Client: A tryptophan on a loop of the target stands out in this site. What surrounds it, and what are we starting from? The target is UPF0225 protein F0U47_02400 from Actinomycetes, and the binder is a 70-residue minibinder.

Target sequence: MARRSCPCGSGASYDACCRPLHRGDRRAATAEQLMRSRYSAFAVHDAGYLLRTWHPATRPPSLDLDPRLAWEGLEVLATEAGGPDDVNGIVEFRAHHRTGRESGVLHEVSRFRRQGEQWLYVRGRTEMSTDRHTPETQPDPGGPRA
Starting binder sequence: QLTLEEELIEKFKEVFKKYGISKKFAKYFEFYDGSILLMFALKAKSEKDKEMFKELIKVYNEFVKKEEKQ

The predicted pose of the binder on its target:
Amino acid sequence: MARRSCPCGSGASYDACCRPLHRGDRRAATAEQLMRSRYSAFAVHDAGYLLRTWHPATRPPSLDLDPRLAWEGLEVLATEAGGPDDVNGIVEFRAHHRTGRESGVLHEVSRFRRQGEQWLYVRGRTEMSTDRHTPETQPDPGGPRA
Amino acid sequence: QLTLEEELIEKFKEVFKKYGISKKFAKYFEFYDGSILLMFALKAKSEKDKEMFKELIKVYNEFVKKEEKQ
């Protein structure tokens, strides 16, 4: 059985990175750590962890993760607050996904809130990109001559 | 008169009506944020359904933007 890298991109193995959080041995200390652990949970199809770390006021009634949706990379772009002593946090990230031949990028700005010692996901704004980067022959450039 | 969440539900009903889906399901999507709606869009087998979920994501993002102004 091969060891796998943690999906969150930390460079550590899953067993040394996010798995202890998924098992409940540890809690995320920051909003960013929570966000990374939730990304990993999506990647390993751990819906229970996602529901347990969702703020109760915004938690979905059920969560069915499609095993054919692959998460292929995570880029954390910025954080605002969300440290160990904060009660609110914002994390901006890009997540790369693939379903069969189709791939895309999710760009999200997510808000997190700490209740007691537990960071919880609240809501996020999400943009999808389906562009393939080979735009083409565009007729009108939108320049000043028009 | 309407709360932001009630307004979200009303806008979800408008999208469902546009796509021929019963409006009674709108309140069940109140708790499905953009990441969940994205997963529905990615799983959708028809372009019509995929576009519907993309519209729901836009509606949800506007709701979140209004909420952020508080």

Consultant: That residue is Trp54, and the binder's Ile36 rests against it and the target's Leu63. Nearby, binder Leu38 meets target Leu106 and Met128, while binder Glu67 and Glu68 pair with target Arg123 and Arg125. So the site mixes a greasy patch with a positively charged edge. Everything here, from structures to binding effects, comes from computation; nothing has been measured.

Client: Round one is Gly34 to Tyr, at the start of the binder's helix 3. Gly34 makes only slight contact with target Thr126. Does a large aromatic help?

Consultant: The predicted effect is negative, so Gly34 stays in the template. The model gives no reliable placement for Tyr34, so the contacts don't explain the loss.

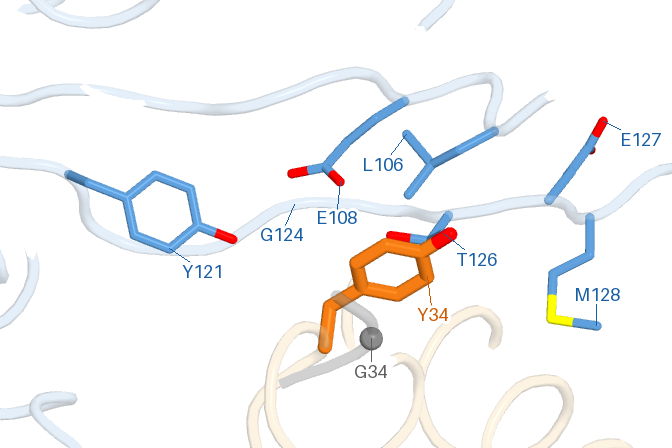
Gly34 to Tyr, laid onto the earlier design's pose, with the old side chain in gray, the new one in orange and target residues Leu106, Glu108, Tyr121 and Thr126 among those in blue. In every panel, a dashed line is a polar contact in that particular model; the discussion ignores those that don't recur across predictions.

Client: The next round pairs Phe31 to Gly, in a binder loop, with Leu42 to Ile, on helix 3. What happens?

Consultant: A positive predicted effect, and both substitutions enter the template. Phe31 lies on target Thr58 and Arg59; Gly31 keeps only faint contact with Thr58, Pro60 and Pro61. Ile42 still covers Leu69 and His97, as Leu42 does. The contacts don't show where the gain arises, and the two changes aren't separated.

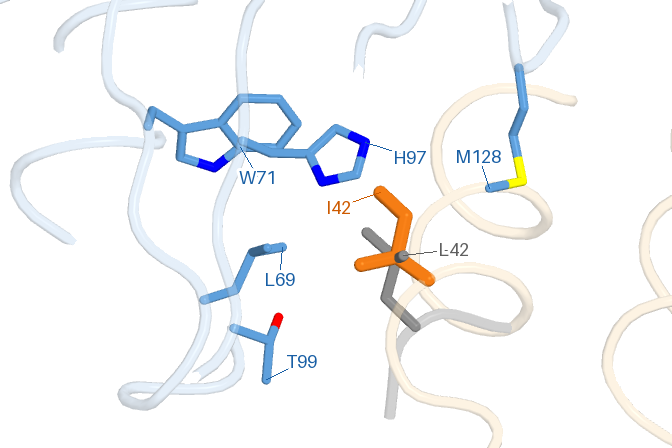
Leu42 to Ile, shown with target residues Leu69, Trp71, His97, Thr99 and Met128.

Client: Now two arginines on helix 3: Ser35 to Arg and Leu38 to Arg. Ser35 lies near target Glu108 and Thr126. Could the added charge pay off?

Consultant: The pair is predicted to be negative, and the template is unchanged. Neither arginine has a dependable modelled position. Leu38 packs against Leu106 and Met128, so a likely reason is that a charged side chain suits those nonpolar neighbors poorly, though the round doesn't say which arginine costs more.

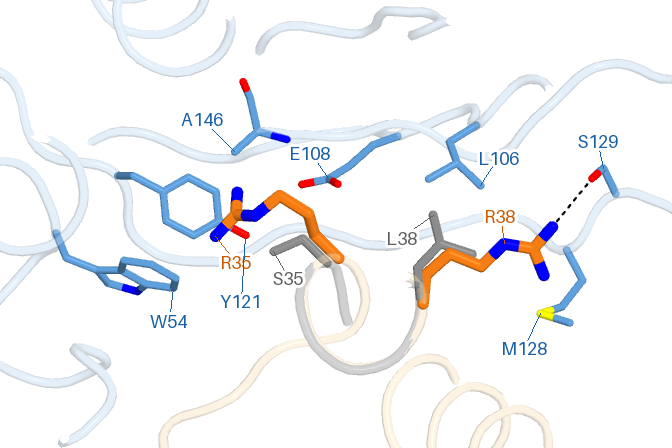
Ser35 to Arg and Leu38 to Arg, with target residues including Trp54, Leu106, Glu108, Tyr121 and Met128.

Client: What about staying nonpolar, with Ile36 to Met and Leu38 to Ile together?

Consultant: Here the predicted effect is neutral, and the template keeps Ile36 and Leu38. Met36 holds on to target Leu63 but leaves Trp54 and Pro60. Ile38 keeps Leu106 and Met128 and adds Thr126. Elsewhere, binder Lys54 loses Met128. Gains and losses may offset each other, but the pair can't show that.

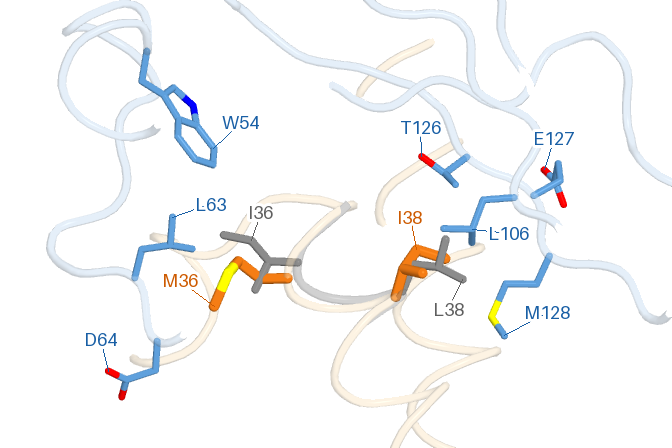
Leu38 to Ile and Ile36 to Met, with target residues Trp54, Leu63, Asp64, Leu106, Thr126, Glu127 and Met128.

Client: Two lysines change next: Lys43 to Val on helix 3, and Lys65 to Asp on helix 4. Lys43 just grazes target Asp66, and Lys65 lies along Arg125. Your verdict?

Consultant: Positive, by prediction, and both join the template. Val43 packs on Asp66, and its backbone hydrogen-bonds to Arg68. Asp65 forms a salt bridge with Arg125, although Glu68 gives up its own. Replacing a positive charge beside an arginine with a negative one plausibly helps, but Val43's share is unknown.

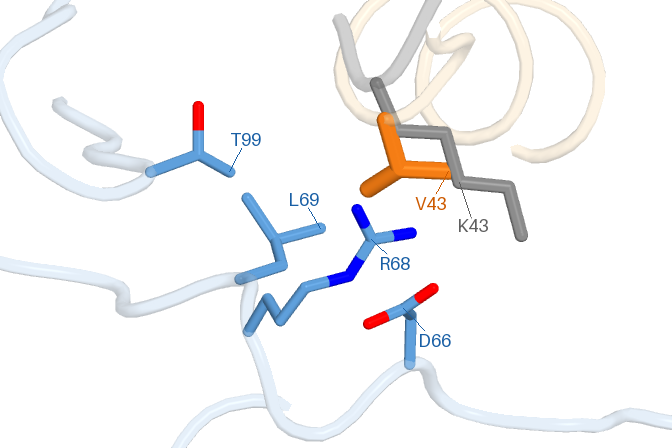
Lys43 to Val, with target residues Asp66, Arg68, Leu69 and Thr99.

Client: Ser35 to Phe comes alone. The serine has only light contact with target Glu108, Tyr121 and Thr126. Does bulk work there?

Consultant: The predicted effect is positive, and Phe35 enters the template. It packs on Phe42, Trp71 and Leu106 of the target. The probable reason is that a large, nonpolar aromatic covers this greasy surface, which a small polar serine can't.

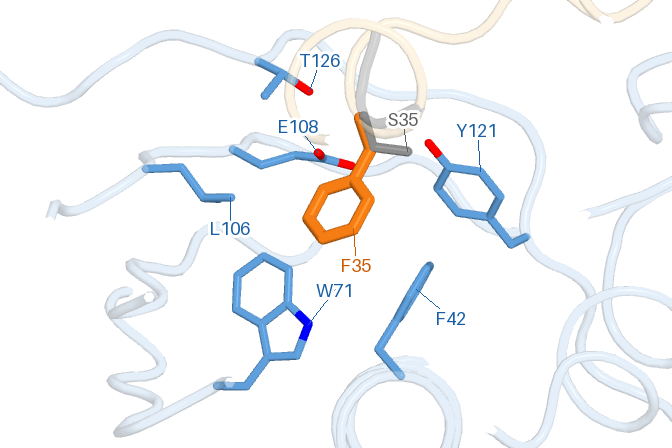
Ser35 to Phe, with target residues Phe42, Trp71, Leu106, Glu108, Tyr121 and Thr126.

Client: Then try Phe35 to Ile, together with Tyr60 to Asn on helix 4, where Tyr60 hydrogen-bonds to target Arg123.

Consultant: This pair carries a strongly negative predicted effect and is left out. Ile35 keeps Phe42 but loses Trp71 and Leu106, touching Glu108 and Tyr121 instead. Asn60 swaps the Arg123 bond for one to the backbone of Gly124. Lost nonpolar cover at position 35 may contribute, but the two changes remain entangled.

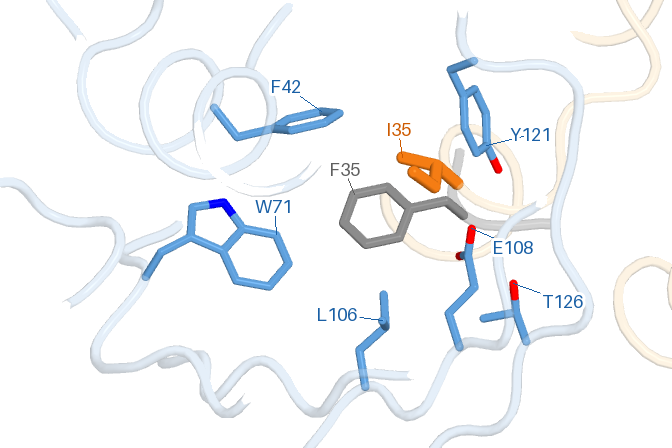
Phe35 to Ile, with target residues Phe42, Trp71, Leu106, Glu108, Tyr121 and Thr126.

Client: Gly34 to Tyr returns in this round, now with Ile42 to Leu. Does the newer template receive it differently?

Consultant: No: the predicted effect is strongly negative, and neither substitution is kept. Tyr34 now packs on and hydrogen-bonds to Thr126, and Leu42 touches Leu69, Trp71, His97 and Met128. Yet the whole binder shifts, and Asp33 loses Trp54 and Tyr121. Local contacts therefore don't account for the result, nor does the pair assign blame.

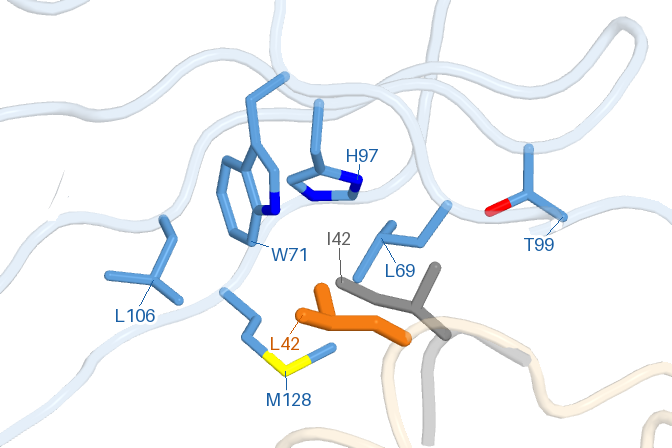
Ile42 to Leu, with target residues Leu69, Trp71, His97, Thr99, Leu106 and Met128.

Client: Met39 on helix 3 sits on target Phe42, Leu69 and Trp71. How does Met39 to Lys fare?

Consultant: Its predicted effect is strongly negative, so Met39 remains. Lys39 abandons all three residues and only skims Leu63, Asp64 and Leu65. The likely cause is a charged side chain replacing a nonpolar one in a nonpolar pocket.

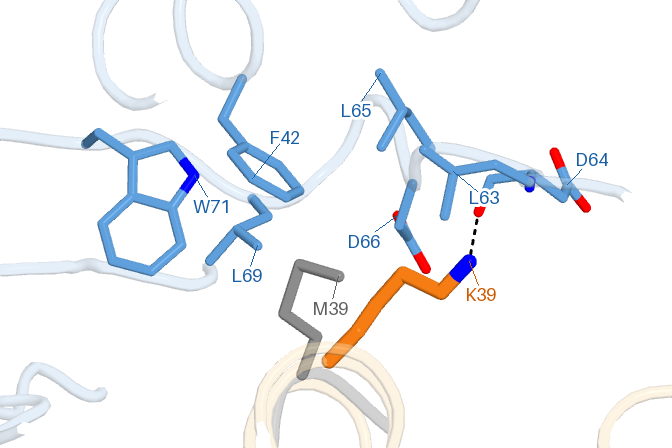
Met39 to Lys, with target residues Phe42, Leu63, Asp64, Leu65, Asp66, Leu69 and Trp71.

Client: Phe35 to Tyr keeps the ring and adds one hydroxyl. Is that tolerated?

Consultant: Not according to the model: the predicted effect is strongly negative, and Phe35 stays. The pose moves, leaving Tyr35 on Leu63 rather than Phe42, Trp71 and Leu106. Met39 loses Trp71 as well. The added polar group may be unwelcome in this greasy spot.

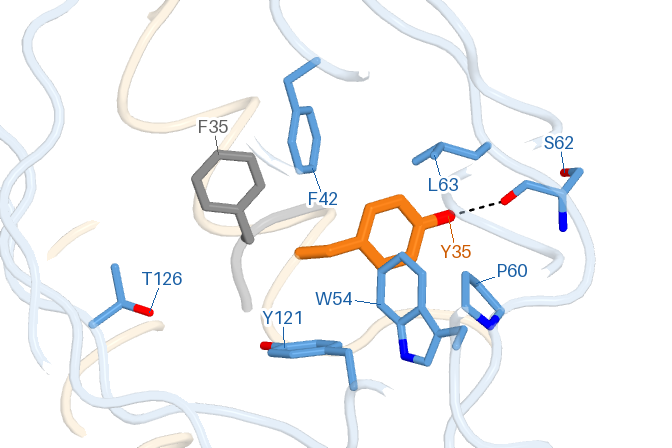
Phe35 to Tyr, with target residues Phe42, Trp54, Pro60, Ser62, Leu63, Tyr121 and Thr126.

Client: And Phe35 to Thr, which is smaller and also carries a hydroxyl?

Consultant: Negative again in prediction, and not carried forward. Thr35 gains a hydrogen bond to Glu108 but gives up Phe42, Trp71 and Leu106. One polar contact apparently doesn't repay the lost nonpolar cover.

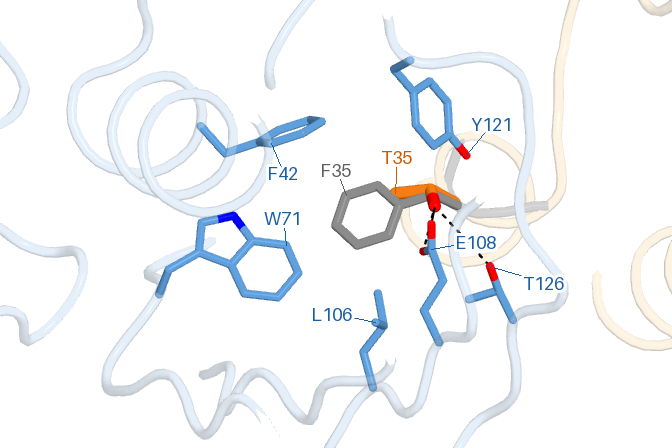
Phe35 to Thr, with target residues Phe42, Trp71, Leu106, Glu108, Tyr121 and Thr126.

Client: Lys27 to Gln lies on helix 2, removing a positive charge. Does it matter?

Consultant: The predicted effect is neutral, and the template retains Lys27. Neither side chain has a lasting contact with the target, which fits the lack of change. Binder Lys45 does come near Arg68, a like-charged neighbor, without a visible penalty overall.

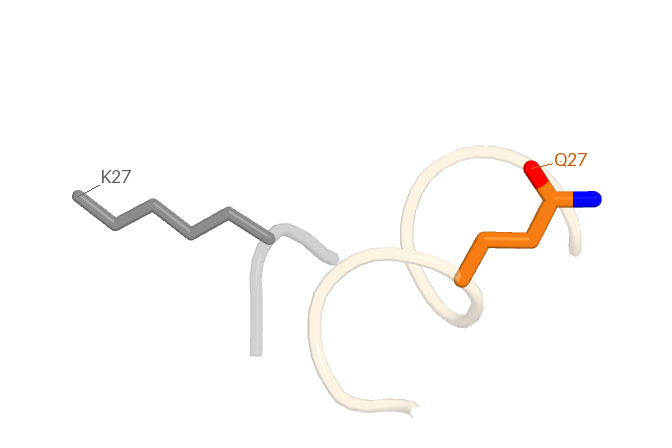
Lys27 to Gln, with the old binder laid onto the new pose and no target residue near enough to draw.

Client: Tyr60 to Lys now, on its own. Can lysine replace the tyrosine facing Arg123?

Consultant: The prediction is negative, and Tyr60 stays. Lys60 has no stable target contact, so the hydrogen bond to Arg123 disappears. Two positive charges facing each other would be expected to repel, which may be why.

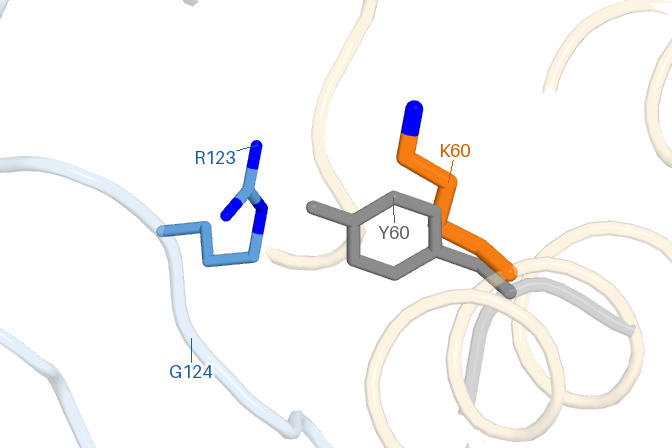
Tyr60 to Lys, with target residues Arg123 and Gly124.

Client: Two serines next: Asp33 to Ser in the loop and Val43 to Ser on helix 3. Asp33 touches target Trp54 and Tyr121, with a hydrogen bond to the latter.

Consultant: Together they have a strongly negative predicted effect, and both are dropped. Ser33 keeps the bond to Tyr121 but leaves Trp54. Ser43 gains a side-chain bond to Asp66 and loses the backbone bond to Arg68. These modest changes don't clearly explain so large a loss, or divide it.

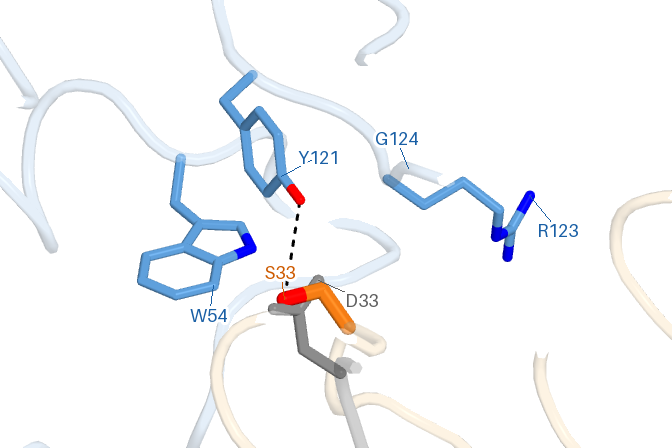
Asp33 to Ser, with target residues Trp54, Tyr121, Arg123 and Gly124.

Client: Leu38 to Ala trims a side chain that reaches Leu106, Thr126, Glu127 and Met128. What does the model say?

Consultant: A positive predicted effect, so Ala38 joins the template. It keeps Leu106 and Met128 while releasing Thr126 and Glu127. Ala41 now meets Met128, and Ile42 reaches Leu106. The smaller side chain may let these neighbors sit closer.

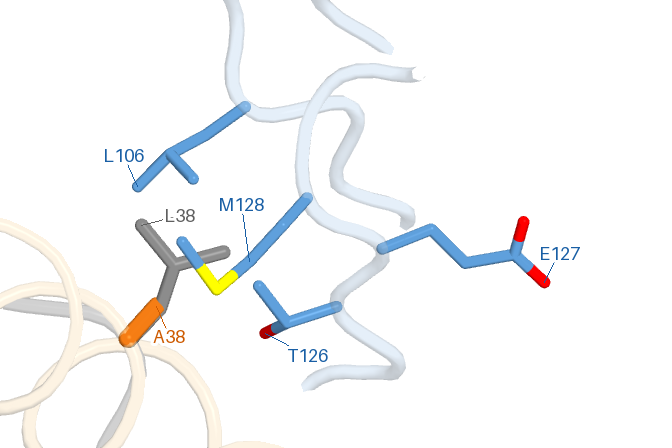
Leu38 to Ala, with target residues Leu106, Thr126, Glu127 and Met128.

Client: Asp33 to Ser reappears, paired with Glu68 to Asp on helix 4, where Glu68 holds a salt bridge to Arg111. Better, worse or level?

Consultant: Level: the predicted effect is neutral, and the template stands. Ser33 touches Tyr121 but loses the hydrogen bond and Trp54. Asp68 bridges both Arg111 and Arg123, while Tyr60 and Phe63 let go of Arg123. Keeping the negative charge at 68 may offset losses elsewhere.

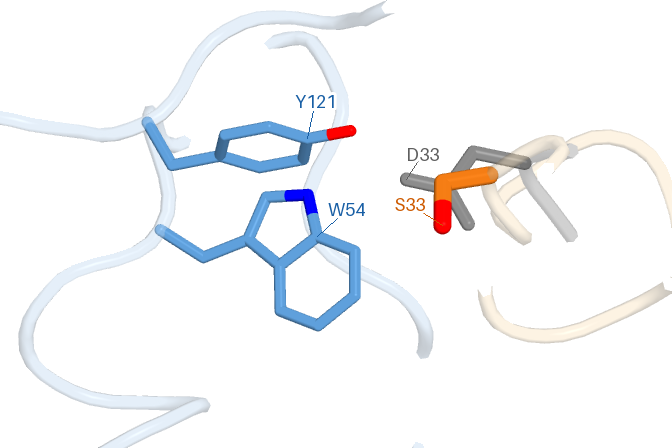
Asp33 to Ser, with target residues Trp54 and Tyr121.

Client: And Asp33 to Ile with Ile42 to His? Position 42 now covers Leu69, His97 and Leu106.

Consultant: The predicted effect is strongly negative, and neither is adopted. The model can't place Ile33 or His42 with confidence, so the contacts give no reason, and the damage can't be assigned to either one.

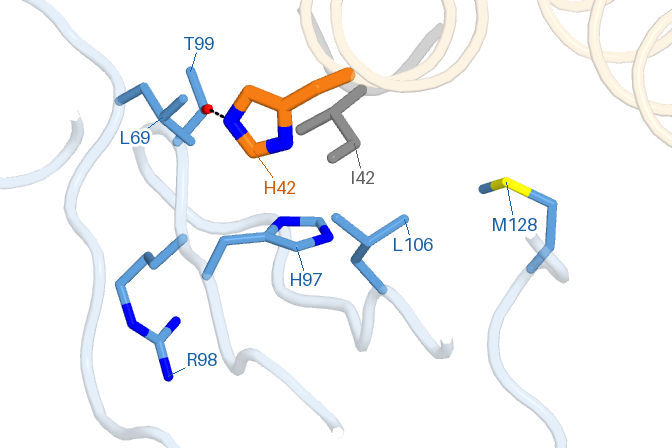
Ile42 to His, with target residues Leu69, His97, Arg98, Thr99, Leu106 and Met128.

Client: Which design leads overall, then?

Consultant: The template with Gly31, Phe35, Ala38, Ile42, Val43 and Asp65 is the overall best, predicted to be far better than the start.

Final binder sequence: QLTLEEELIEKFKEVFKKYGISKKFAKYFEGYDGFILAMFAIVAKSEKDKEMFKELIKVYNEFVDKEEKQ

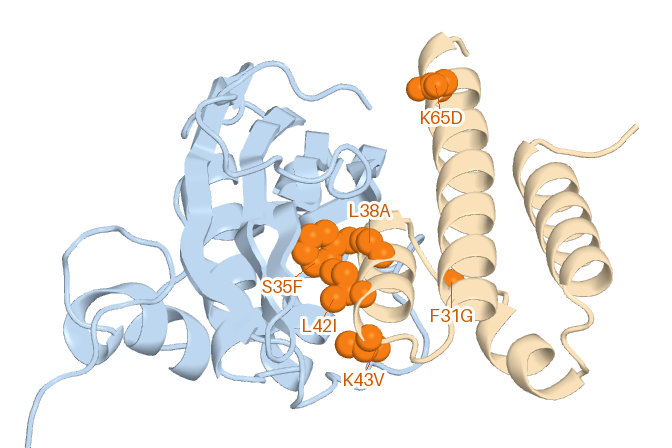
The whole final complex, with the target in pale blue, the binder in pale orange and side chains that differ from the start as orange spheres.

Client: What does this target want from a binder?

Consultant: The predictions favor a nonpolar face on helix 3. Position 35 wants phenylalanine over Phe42, Trp71 and Leu106: serine, threonine and tyrosine all do worse, as does isoleucine in a paired round. Position 39 wants methionine, not lysine. Position 38 favors small alanine; avoid arginine there, though it was tried only alongside another. Isoleucine serves at 42 and valine at 43, but neither was tested alone.

Keep Gly34, since tyrosine fails there alone and in a pair. Asp33 is less settled: serine is neutral in one pair and harmful in another.

On helix 4, the arginine edge favors acidic side chains: Asp65 toward Arg125, Glu67 toward Arg123 and Glu68 toward Arg111, where aspartate also seems acceptable. Tyr60 suits Arg123, and lysine should be avoided there. Whether any of this holds in a real binding experiment remains unknown.